# Computational maturation of an antibody Fv against a *Nocardiopsis* response regulator transcription factor

The site posed a problem of charge. Its helices presented acidic residues (E17, E20, D21, E62, E67) interspersed with basic ones (R59, K63, R80, R92), while prolines, alanines and a glycine loop offered small nonpolar patches. A binder therefore had to answer the carboxylates without crowding like charges together, and still cover the greasy surface between them. The target was a response regulator transcription factor, possibly a single domain of it, and the binder was an antibody Fv. The prefixes H: and L: mark the binder's heavy and light chains; residues without a prefix belong to the target. Numbering runs sequentially along each chain, not by an antibody scheme. All structures and binding effects described here were computed; none was measured in a laboratory.

Target sequence: MQTHPWSPYAGPPLCPEAVEDLTERELQVLLLVASGYSNREISRRMTVTERTVKAHITRIFEKLGVESRVQAALTFVVSRCPACSALVAHDRAAADTAREA

Starting binder sequence: VH: EVQLQESGPSLVKPSQTLSLTCSVTGDSVTSRSWSWIRKFPGNKLEYMGYIGRFGGTAYHPSLKSRISITRDTSKNQHYLQLSSVTTEDTATYYCANIHKGYWGEGTLVTVSA VL: DIVLTQSPATLSVTPGDSVSLSCRASQSVKKLLHWYQQKSHESPRLLIKYASTLQSGIPSRFSGSGSGTDFTLSINSVETEDFGMYFCQQNRYQPKTFGGGTKLEIK

The two are predicted to dock like this:
């Protein structure tokens, strides 16, 4: 198997299985965050205040163990696309030519 | 109510493959992630890995070369295979969903000649 | 790997005493720290998620606190059914890790 001598992802390790701990409302908010909507756009779509959206985002960050919207969105994407996990793997060292499938 | 039950051999010889089954009732094997955890003599717990809702797996780095977690949706079961076992793999093995706190009863597997 | 250090290793108490069990992480796990109880011949039982969220069906004498690296499980007025092992477990970093446990035993 070919190794990747560089990785674009340098953030903390992502835990895609943590998406299971989100409430239905939190998952709706996360989906819209991952779709690129602002808090104002999310509040209009869900018919809630921007303060309520921010509160959901705070709880999402806590549950996923992430620090930014980008990290939350990546966690969501990887949770739905297992093949994508290699692209965001944390701790990529220099080339490792792991032969064998 | 969700219930998990491990099954498989209680004695495995060194160098063989340990194979365990987790049977899930009260929930679909595709609706949650399912983990394998083992407890060594001396009460040390090790998280071995999981299979996610969409079939992706993640494994403890120290086990990555010899562990496989799979599932069979028609039987509503998931499986652990651990190859090239040694006596250091002697442990009680649990299947679990750690997010909901569902655990099987555990099955002691002894690796000895 | 994140090392979770639990202390004390053993805690001997009389029913009715109030106790605190410590878990220290080698680096911040924020609030992604969970507590389990395991009695002899039983499976682990999830008590608390996210440092302080008491799980359904767990008696209110159990509580948790902390964030970052220092966490505490408290049991107010220990009952005879509470004796057993207690483990902390972190979910922030892979691989997920458990603490070495604290044995709560009758004095």
């Amino acid at each position: 198997m070919q190794t990747h001598p560089w990785s674009p992802y340098a953030g903390p390790p992502l835990c895609p299985e943590a998406v299971e701990d989100l409430t239905e409302r939190e998952l709706q908010v996360l989906l819209l965050v991952a779709s690129g909507y602002s808090n104002r756009e999310i509040s209009r779509r869900m018919t809630v205040t921007e303060r309520t959206v921010k509160a959901h985002i705070t709880r999402i960050f806590e549950k996923l163990g992430v620090e930014s919207r980008v990290q939350a969105a990546l966690t969501f994407v990887v949770s739905r696309c297992p093949a994508c996990s290699a692209l965001v793997a944390h701790d990529r060292a220099a080339a490792d030519t792991a032969r064998e499938a | 109510e969700v219930q998990l039950q491990e099954s498989g051999p209680s004695l495995v010889k060194p160098s063989q493959t340990l194979s365990l089954t987790c049977s899930v009732t009260g929930d679909s094997v595709t609706s949650r992630s399912w983990s394998w955890i083992r407890k060594f003599p001396g009460n040390k717990l090790e998280y071995m890995g999981y299979i996610g809702r969409f079939g992706g797996t993640a494994y403890h780095p120290s086990l990555k070369s010899r562990i496989s977690i799979t599932r069979d949706t028609s039987k509503n079961q998931h499986y652990l295979q651990l190859s090239s076992v040694t006596t250091e793999d002697t442990a009680t093995y649990y299947c679990a969903n750690i997010h909901k706190g569902y655990w099987g009863e555990g099955t002691l597997v002894t690796v000895s000649a | 790997d994140i090392v979770l250090t639990q202390s004390p290793a053993t805690l001997s108490v009389t029913p009715g005493d109030s106790v605190s069990l410590s878990c220290r992480a080698s680096q911040s796990v924020k609030k992604l720290l969970h507590w389990y109880q395991q009695k002899s011949h039983e499976s682990p039982r999830l008590l608390i998620k996210y440092a302080s969220t008491l799980q359904s069906g767990i008696p209110s004498r159990f509580s948790g606190s902390g964030s970052g690296t220092d966490f505490t499980l408290s049991i107010n007025s220990v009952e005879t059914e509470d004796f057993g092992m207690y483990f902390c477990q972190q979910n922030r970093y892979q691989p997920k890790t458990f603490g070495g446990g604290t044995k709560l035993e009758i004095k």

Each mutant was built on the incumbent, the best design reached so far, and was compared with it.

1. The first mutant carried H:N97→Y/L:Y93→I. In the starting design, H:N97 (CDR-H3) hydrogen-bonded to E20, and L:Y93 (CDR-L3) packed against P13. Following H:N97→Y/L:Y93→I, the complex with the target was predicted to be about equally stable, and the incumbent was retained. H:Y97 kept a hydrogen bond to E20, whereas L:I93 made no steady contact. H:R53 also came close to R80, a pairing of like charges. Preserving the polar link to E20 probably helped to offset these losses.

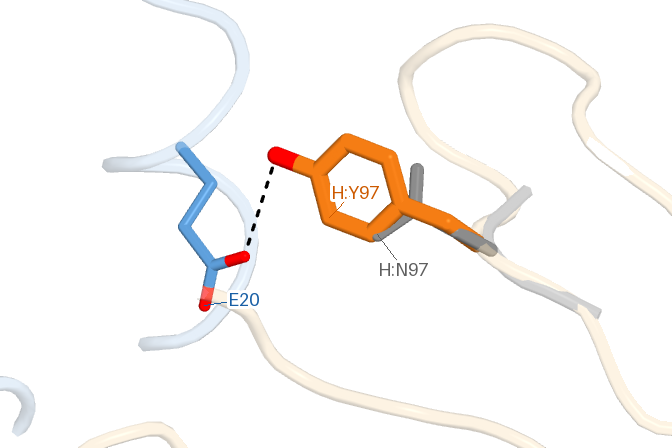
Close-up of H:N97→Y near E20, with the old side chain in gray, the new one in orange and the target residue in blue. Here and below, any dashes link polar atoms that lie close in one sampled model; the description keeps to bonds found in a majority of the models.

2. The next mutant combined H:G56→E/L:N91→L. H:G56 (CDR-H2) made only slight contact with P82, and L:N91 (CDR-L3) only slight contact with C15. It was through H:G56→E/L:N91→L that the binder was modified, and its predicted affinity for the target rose; this mutant became the incumbent. Neither new side chain gained a firm contact. Elsewhere, H:K100 formed a salt bridge with D21, but H:Y50 lost its hydrogen bond to E17, H:H99 its hydrogen bond to D21, and L:R92 its salt bridge with E67. The contacts do not explain the gain.

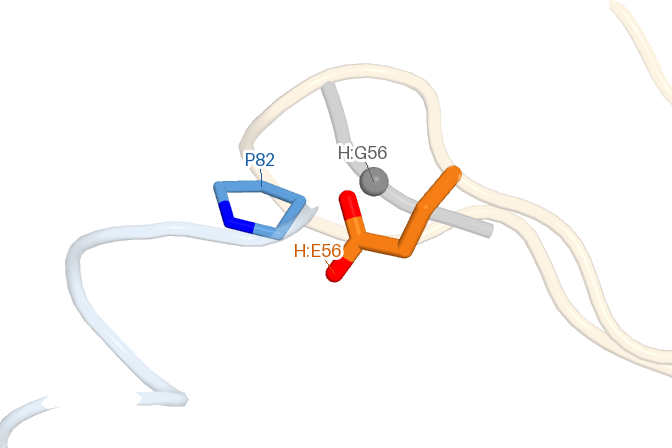
Close-up of H:G56→E beside P82.

3. H:F54→D was then introduced in CDR-H2, where the phenylalanine packed against R80 and P82. Once H:F54→D was made, the interaction with the target was predicted to be severely undermined, and the incumbent stood. The position of the new aspartate could not be modelled with confidence, so no replacement contact can be assigned to it. A likely reason is that a small, charged side chain could not supply the nonpolar cover that phenylalanine had given.

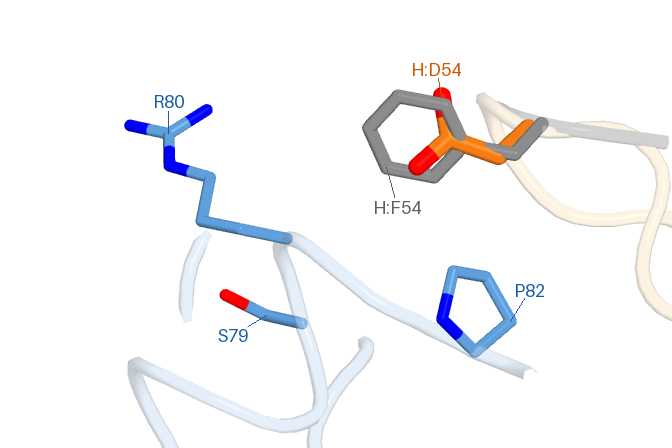
Close-up of H:F54→D with S79, R80 and P82.

4. Two CDR-L1 mutations followed together, L:K30→L/L:L32→S. L:K30 packed on G65 and E67 and formed a salt bridge with E67; L:L32 packed on G65. With L:K30→L/L:L32→S, the binder was predicted to bind the target more avidly, and the mutant became the incumbent. L:L30 packed on G65, V66 and E67, while L:S32 only grazed E62 and G65. Salt bridges now ran from L:K31 to E62 and from L:R92 to E67. These neighbors may have taken over the charge pairing, leaving position 30 free for nonpolar contact, though the two mutations were not separated.

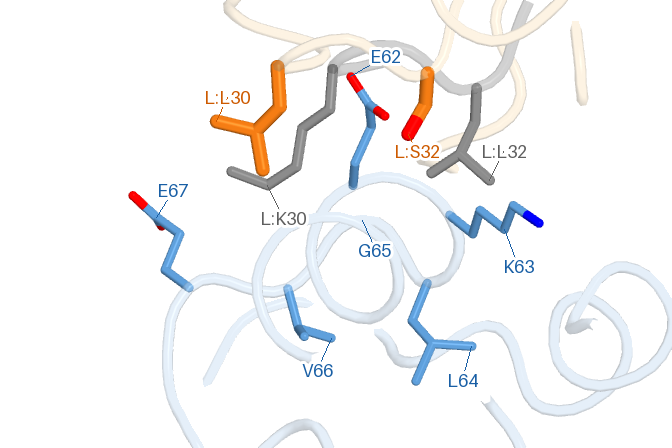
Close-up of L:K30→L/L:L32→S with E62, K63, L64, G65, V66 and E67.

5. H:H99→Y altered the CDR-H3 residue that packed against E17, A18 and D21. Once the H:H99→Y variant was considered, binding of the binder to the target was expected to increase relative to the incumbent, which it replaced. The pose shifted. H:Y99 covered E17, A18, E20 and D21, H:F54 reached S85, and the close approach of H:R53 to R80 disappeared. The larger aromatic ring probably gave broader cover across the helix.

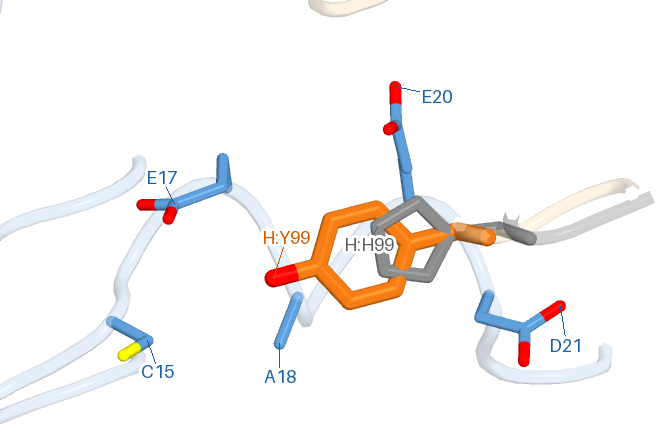
Close-up of H:H99→Y with C15, E17, A18, E20 and D21.

6. CDR-L1 was revisited with L:L30→F/L:K31→L. L:L30 packed on G65, V66 and E67; L:K31 packed on E62 and formed a salt bridge with it. With L:L30→F/L:K31→L in place, the target was predicted to be engaged worse than by the incumbent, which remained. L:F30 packed only on G65, and L:L31 still touched E62 but without the charge pairing. H:Y50 also lost its packing on E17. Removing a positive charge beside E62 probably contributed, but the share of each mutation is unknown.

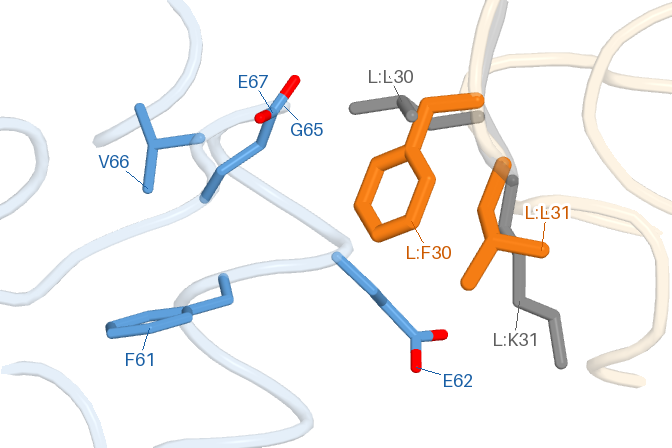
Close-up of L:L30→F/L:K31→L with F61, E62, G65, V66 and E67.

7. L:R92→K replaced the CDR-L3 arginine that formed a salt bridge with E67. Following L:R92→K, the complex with the target was predicted to be about equally stable, so the incumbent was unchanged. The lysine side chain hydrogen-bonded to the backbone of G65 instead, and H:F54 gained packing on S79. Retaining a positive charge in this acidic corner, together with the new hydrogen bond, may have compensated for the lost salt bridge.

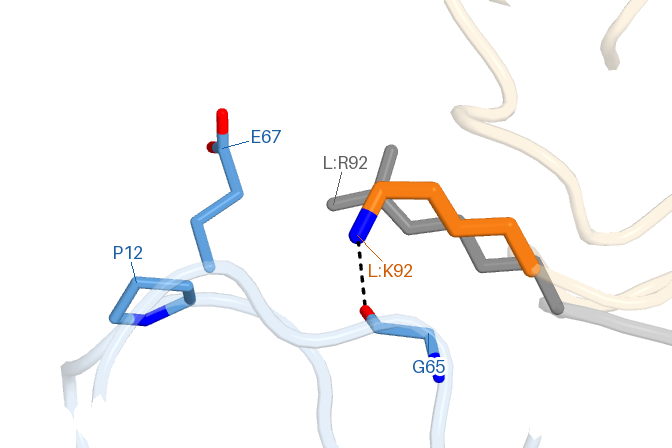
Close-up of L:R92→K with P12, G65 and E67.

8. The same loop was changed again by L:R92→D/L:Y93→W. L:R92 held its salt bridge with E67, and L:Y93 packed on P13. It was through L:R92→D/L:Y93→W that the binder was modified, and its predicted affinity for the target fell sharply; the incumbent was kept. L:W93 still packed on P13, but L:D92 made only slight contact with P13 and G65. The pose shifted, H:Y50 gained a hydrogen bond to E17, and H:F54 lost S85. Placing a negative charge where a positive one had answered E67 is the likeliest cause, although the pair was not tested apart.

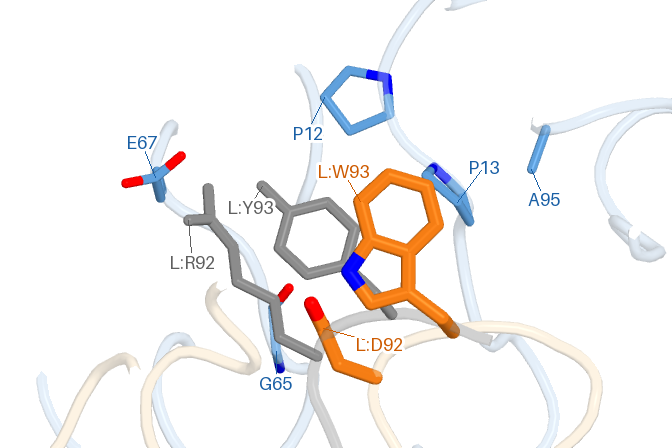
Close-up of L:R92→D/L:Y93→W with P12, P13, G65, E67 and A95.

9. H:R32→A/L:Y50→V paired a CDR-H1 mutation with one in CDR-L2. H:R32 made slight contact with E20; L:Y50 hydrogen-bonded to D21 and packed on D21 and K63. Once H:R32→A/L:Y50→V was made, the interaction with the target was predicted to be undermined, and the incumbent held. H:A32 still grazed E20. L:V50 packed on E62 and K63 but lost D21, as did H:K100, whose salt bridge disappeared; H:Y99 gained a hydrogen bond to E17. Weaker polar engagement of D21 plausibly explains the decline, without assigning it to either mutation.

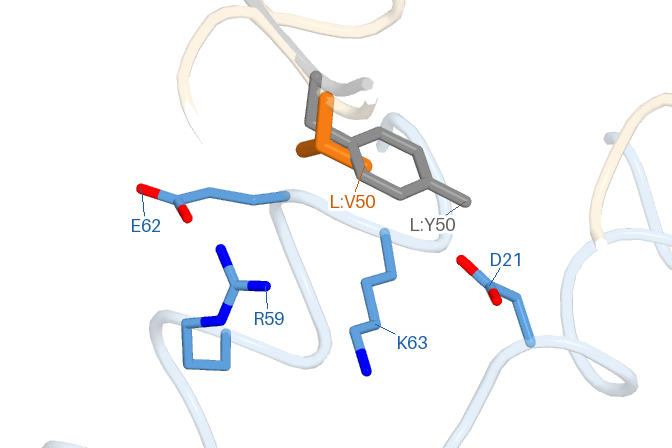
Close-up of L:Y50→V with D21, R59, E62 and K63.

10. H:F54→L/H:Y99→F changed two ring-bearing residues. H:F54 packed on P82 and S85, and H:Y99 on E17, A18, E20 and D21. With H:F54→L/H:Y99→F, the binder was predicted to bind the target about as before, and the incumbent stayed. H:L54 packed on R80 and P82, while H:F99 kept all four contacts of the tyrosine. The pose shifted: H:Y50 and L:Q94 gained hydrogen bonds to E17, H:E56 packed on P82, and H:K100 lost its salt bridge with D21. Both replacements were nonpolar, which probably preserved the packing.

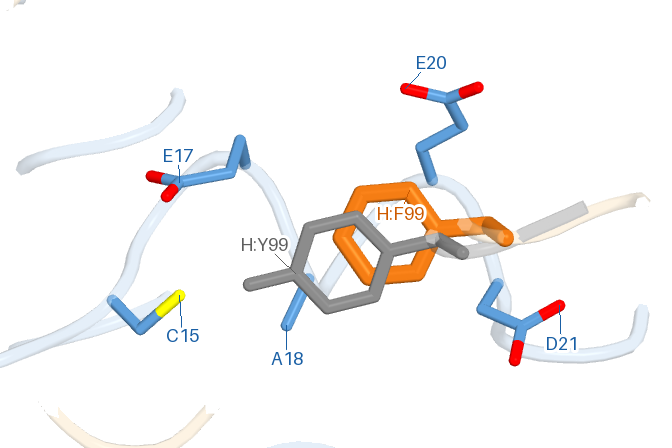
Close-up of H:Y99→F with C15, E17, A18, E20 and D21.

11. H:R53→K/H:Y99→F followed. The side chain of H:R53 (CDR-H2) hydrogen-bonded to the backbone of S79, and H:Y99 packed on E17, A18, E20 and D21. Once the H:R53→K/H:Y99→F variant was considered, binding of the binder to the target was expected to stay roughly level with the incumbent, which was retained. H:K53 only brushed S79, while H:F99 packed on the same four residues. The retained aromatic ring probably mattered more than the tyrosine hydroxyl.

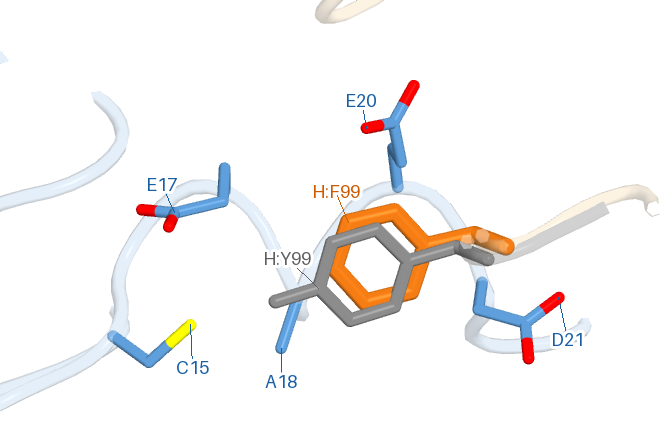
Close-up of H:Y99→F with C15, E17, A18, E20 and D21, in the mutant that also carried H:R53→K.

12. H:S33→K altered a CDR-H1 residue that hydrogen-bonded to E20 through both its backbone and its side chain. With H:S33→K in place, the target was predicted to be engaged far worse than by the incumbent, which remained. The lysine packed on E17 and formed a salt bridge with it, but both hydrogen bonds to E20 were gone. H:R32 gained packing on E20, while H:Y50 lost E17, H:F54 lost S85 and H:Y99 lost E20. The new charge pairing apparently could not repay the disruption caused by a much larger side chain.

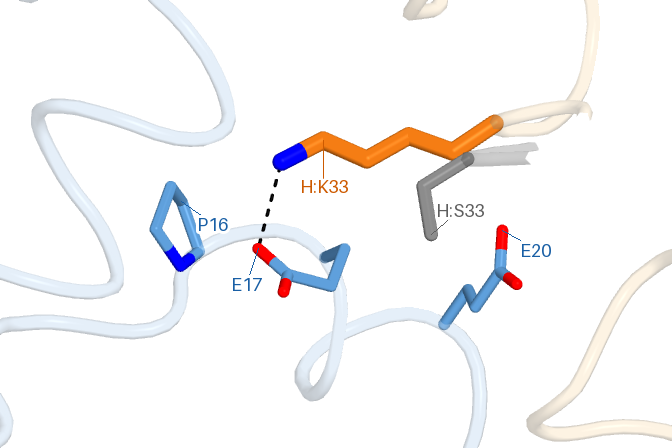
Close-up of H:S33→K with P16, E17 and E20.

13. H:S33→D/H:Y99→S changed that serine together with the CDR-H3 tyrosine. H:S33 made its paired hydrogen bonds to E20, and H:Y99 packed on E17, A18, E20 and D21. Following H:S33→D/H:Y99→S, the complex with the target was predicted to be far less stable, and the incumbent was kept. H:D33 packed on E17 but lay close to the like charges of E17 and E20. H:S99 retained packing only on E20 and added a hydrogen bond to D21. The pose shifted; H:R32 packed on E20 and paired with its charge, and L:Q94 hydrogen-bonded to E17, but H:F54 lost S85, H:K100 its salt bridge with D21, and L:L30 its packing on E67. Charge repulsion and lost aromatic cover probably both contributed, in unknown proportion.

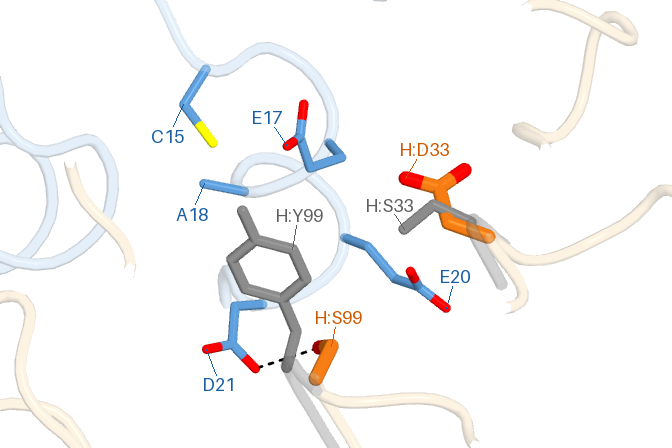
Close-up of H:S33→D/H:Y99→S with C15, E17, A18, E20 and D21.

14. H:R53→K was then examined alone, again replacing the side-chain hydrogen bond to the backbone of S79. It was through H:R53→K that the binder was modified, and its predicted affinity for the target held roughly steady, leaving the incumbent in place. H:K53 only brushed S79; H:Y99 gained a hydrogen bond to E17, and H:Y50 lost its packing there. The arginine's hydrogen bond was probably not critical, given that a positive charge remained.

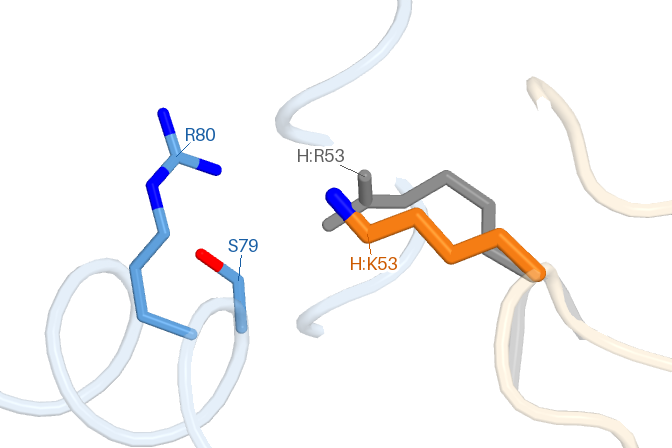
Close-up of H:R53→K with S79 and R80.

15. L:K96→W replaced a CDR-L3 lysine that formed a salt bridge with E17 but also sat near the like charge of target R92. Once L:K96→W was made, the interaction with the target was predicted to be undermined, and the incumbent was retained. The tryptophan packed on E17, and H:Y50 gained a hydrogen bond to target R92. Even with the like-charge contact relieved, aromatic packing probably could not replace the salt bridge to E17.

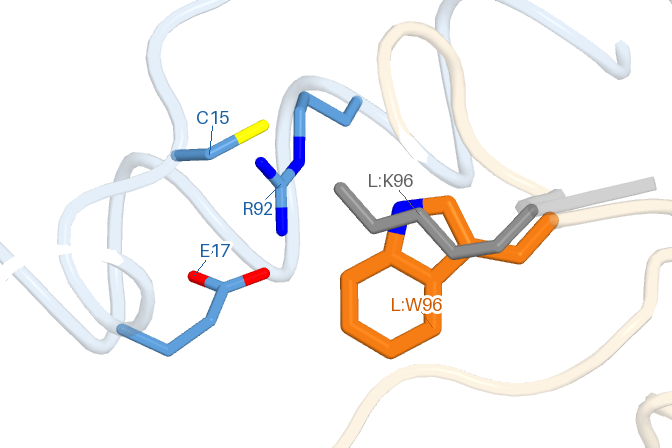
Close-up of L:K96→W with C15, E17 and target R92.

16. H:Y50→R/H:Y99→F joined a CDR-H2 mutation to one in CDR-H3. H:Y50 packed on E17, and H:Y99 on E17, A18, E20 and D21. With H:Y50→R/H:Y99→F, the binder was predicted to bind the target about as before, and the incumbent was unchanged. H:R50 formed a salt bridge with E17, H:F99 kept the tyrosine's packing, the pose shifted, and H:F54 lost S85. The new charge pairing may have balanced the lost contacts.

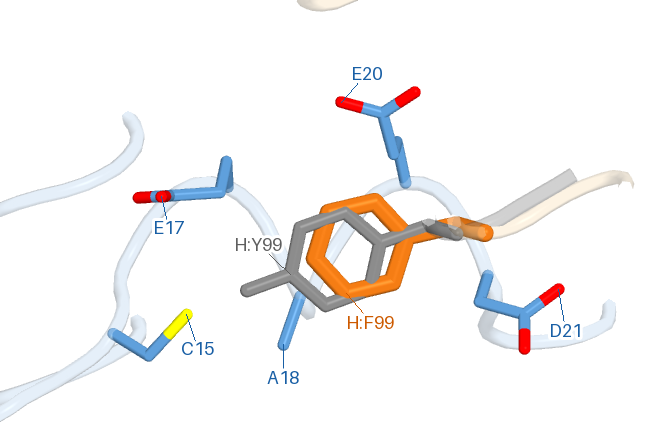
Close-up of H:Y99→F with C15, E17, A18, E20 and D21, in the mutant that also carried H:Y50→R.

The best design overall was the one established by H:H99→Y, which also carried H:G56→E, L:N91→L, L:K30→L and L:L32→S. Its predicted binding was far better than that of the starting design.

Final binder sequence: VH: EVQLQESGPSLVKPSQTLSLTCSVTGDSVTSRSWSWIRKFPGNKLEYMGYIGRFGETAYHPSLKSRISITRDTSKNQHYLQLSSVTTEDTATYYCANIYKGYWGEGTLVTVSA VL: DIVLTQSPATLSVTPGDSVSLSCRASQSVLKSLHWYQQKSHESPRLLIKYASTLQSGIPSRFSGSGSGTDFTLSINSVETEDFGMYFCQQLRYQPKTFGGGTKLEIK

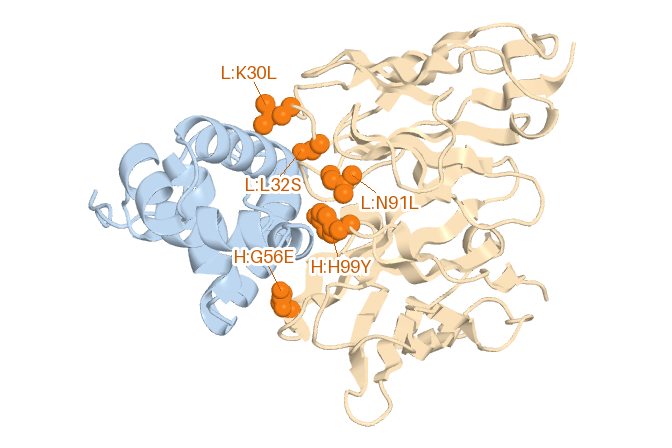
The whole final complex, with the target in pale blue, the binder in pale orange and the side chains that differ from the start shown as orange spheres.

**What this target wants from a binder**

The predictions favored a binder that met the acidic helices with well-placed positive charge and covered the surface between them with nonpolar or aromatic side chains. At H:33, they favored the small, uncharged serine bonded to E20: lysine was strongly disfavored, as was aspartate, though the latter was tested only alongside H:Y99→S. At H:99, a broad aromatic ring suited E17, A18, E20 and D21. Tyrosine improved on histidine, and phenylalanine appeared tolerated in every pairing tried. At H:54, a nonpolar side chain suited the P82 region; aspartate was strongly disfavored, while leucine was tolerated alongside H:Y99→F.

On the light chain, a basic residue was favored at L:96 to face E17, and either arginine or lysine served at L:92 near E67. Lysine at L:31 probably helped by pairing with E62, and tyrosine at L:50 by engaging D21, but both were tested only within pairs. Leucine at L:30 appeared suitable for G65, V66 and E67, with the same reservation. H:53 accepted arginine or lysine, and H:50 appeared to accept tyrosine or arginine.

The main things to avoid were acidic side chains facing E17, E20 or E67, and the loss of nonpolar cover near P82. Adding positive charge was not a remedy in itself: at H:33 it gained a salt bridge and still cost predicted binding. The benefit of H:G56→E/L:N91→L remained unexplained, so it supports no general rule.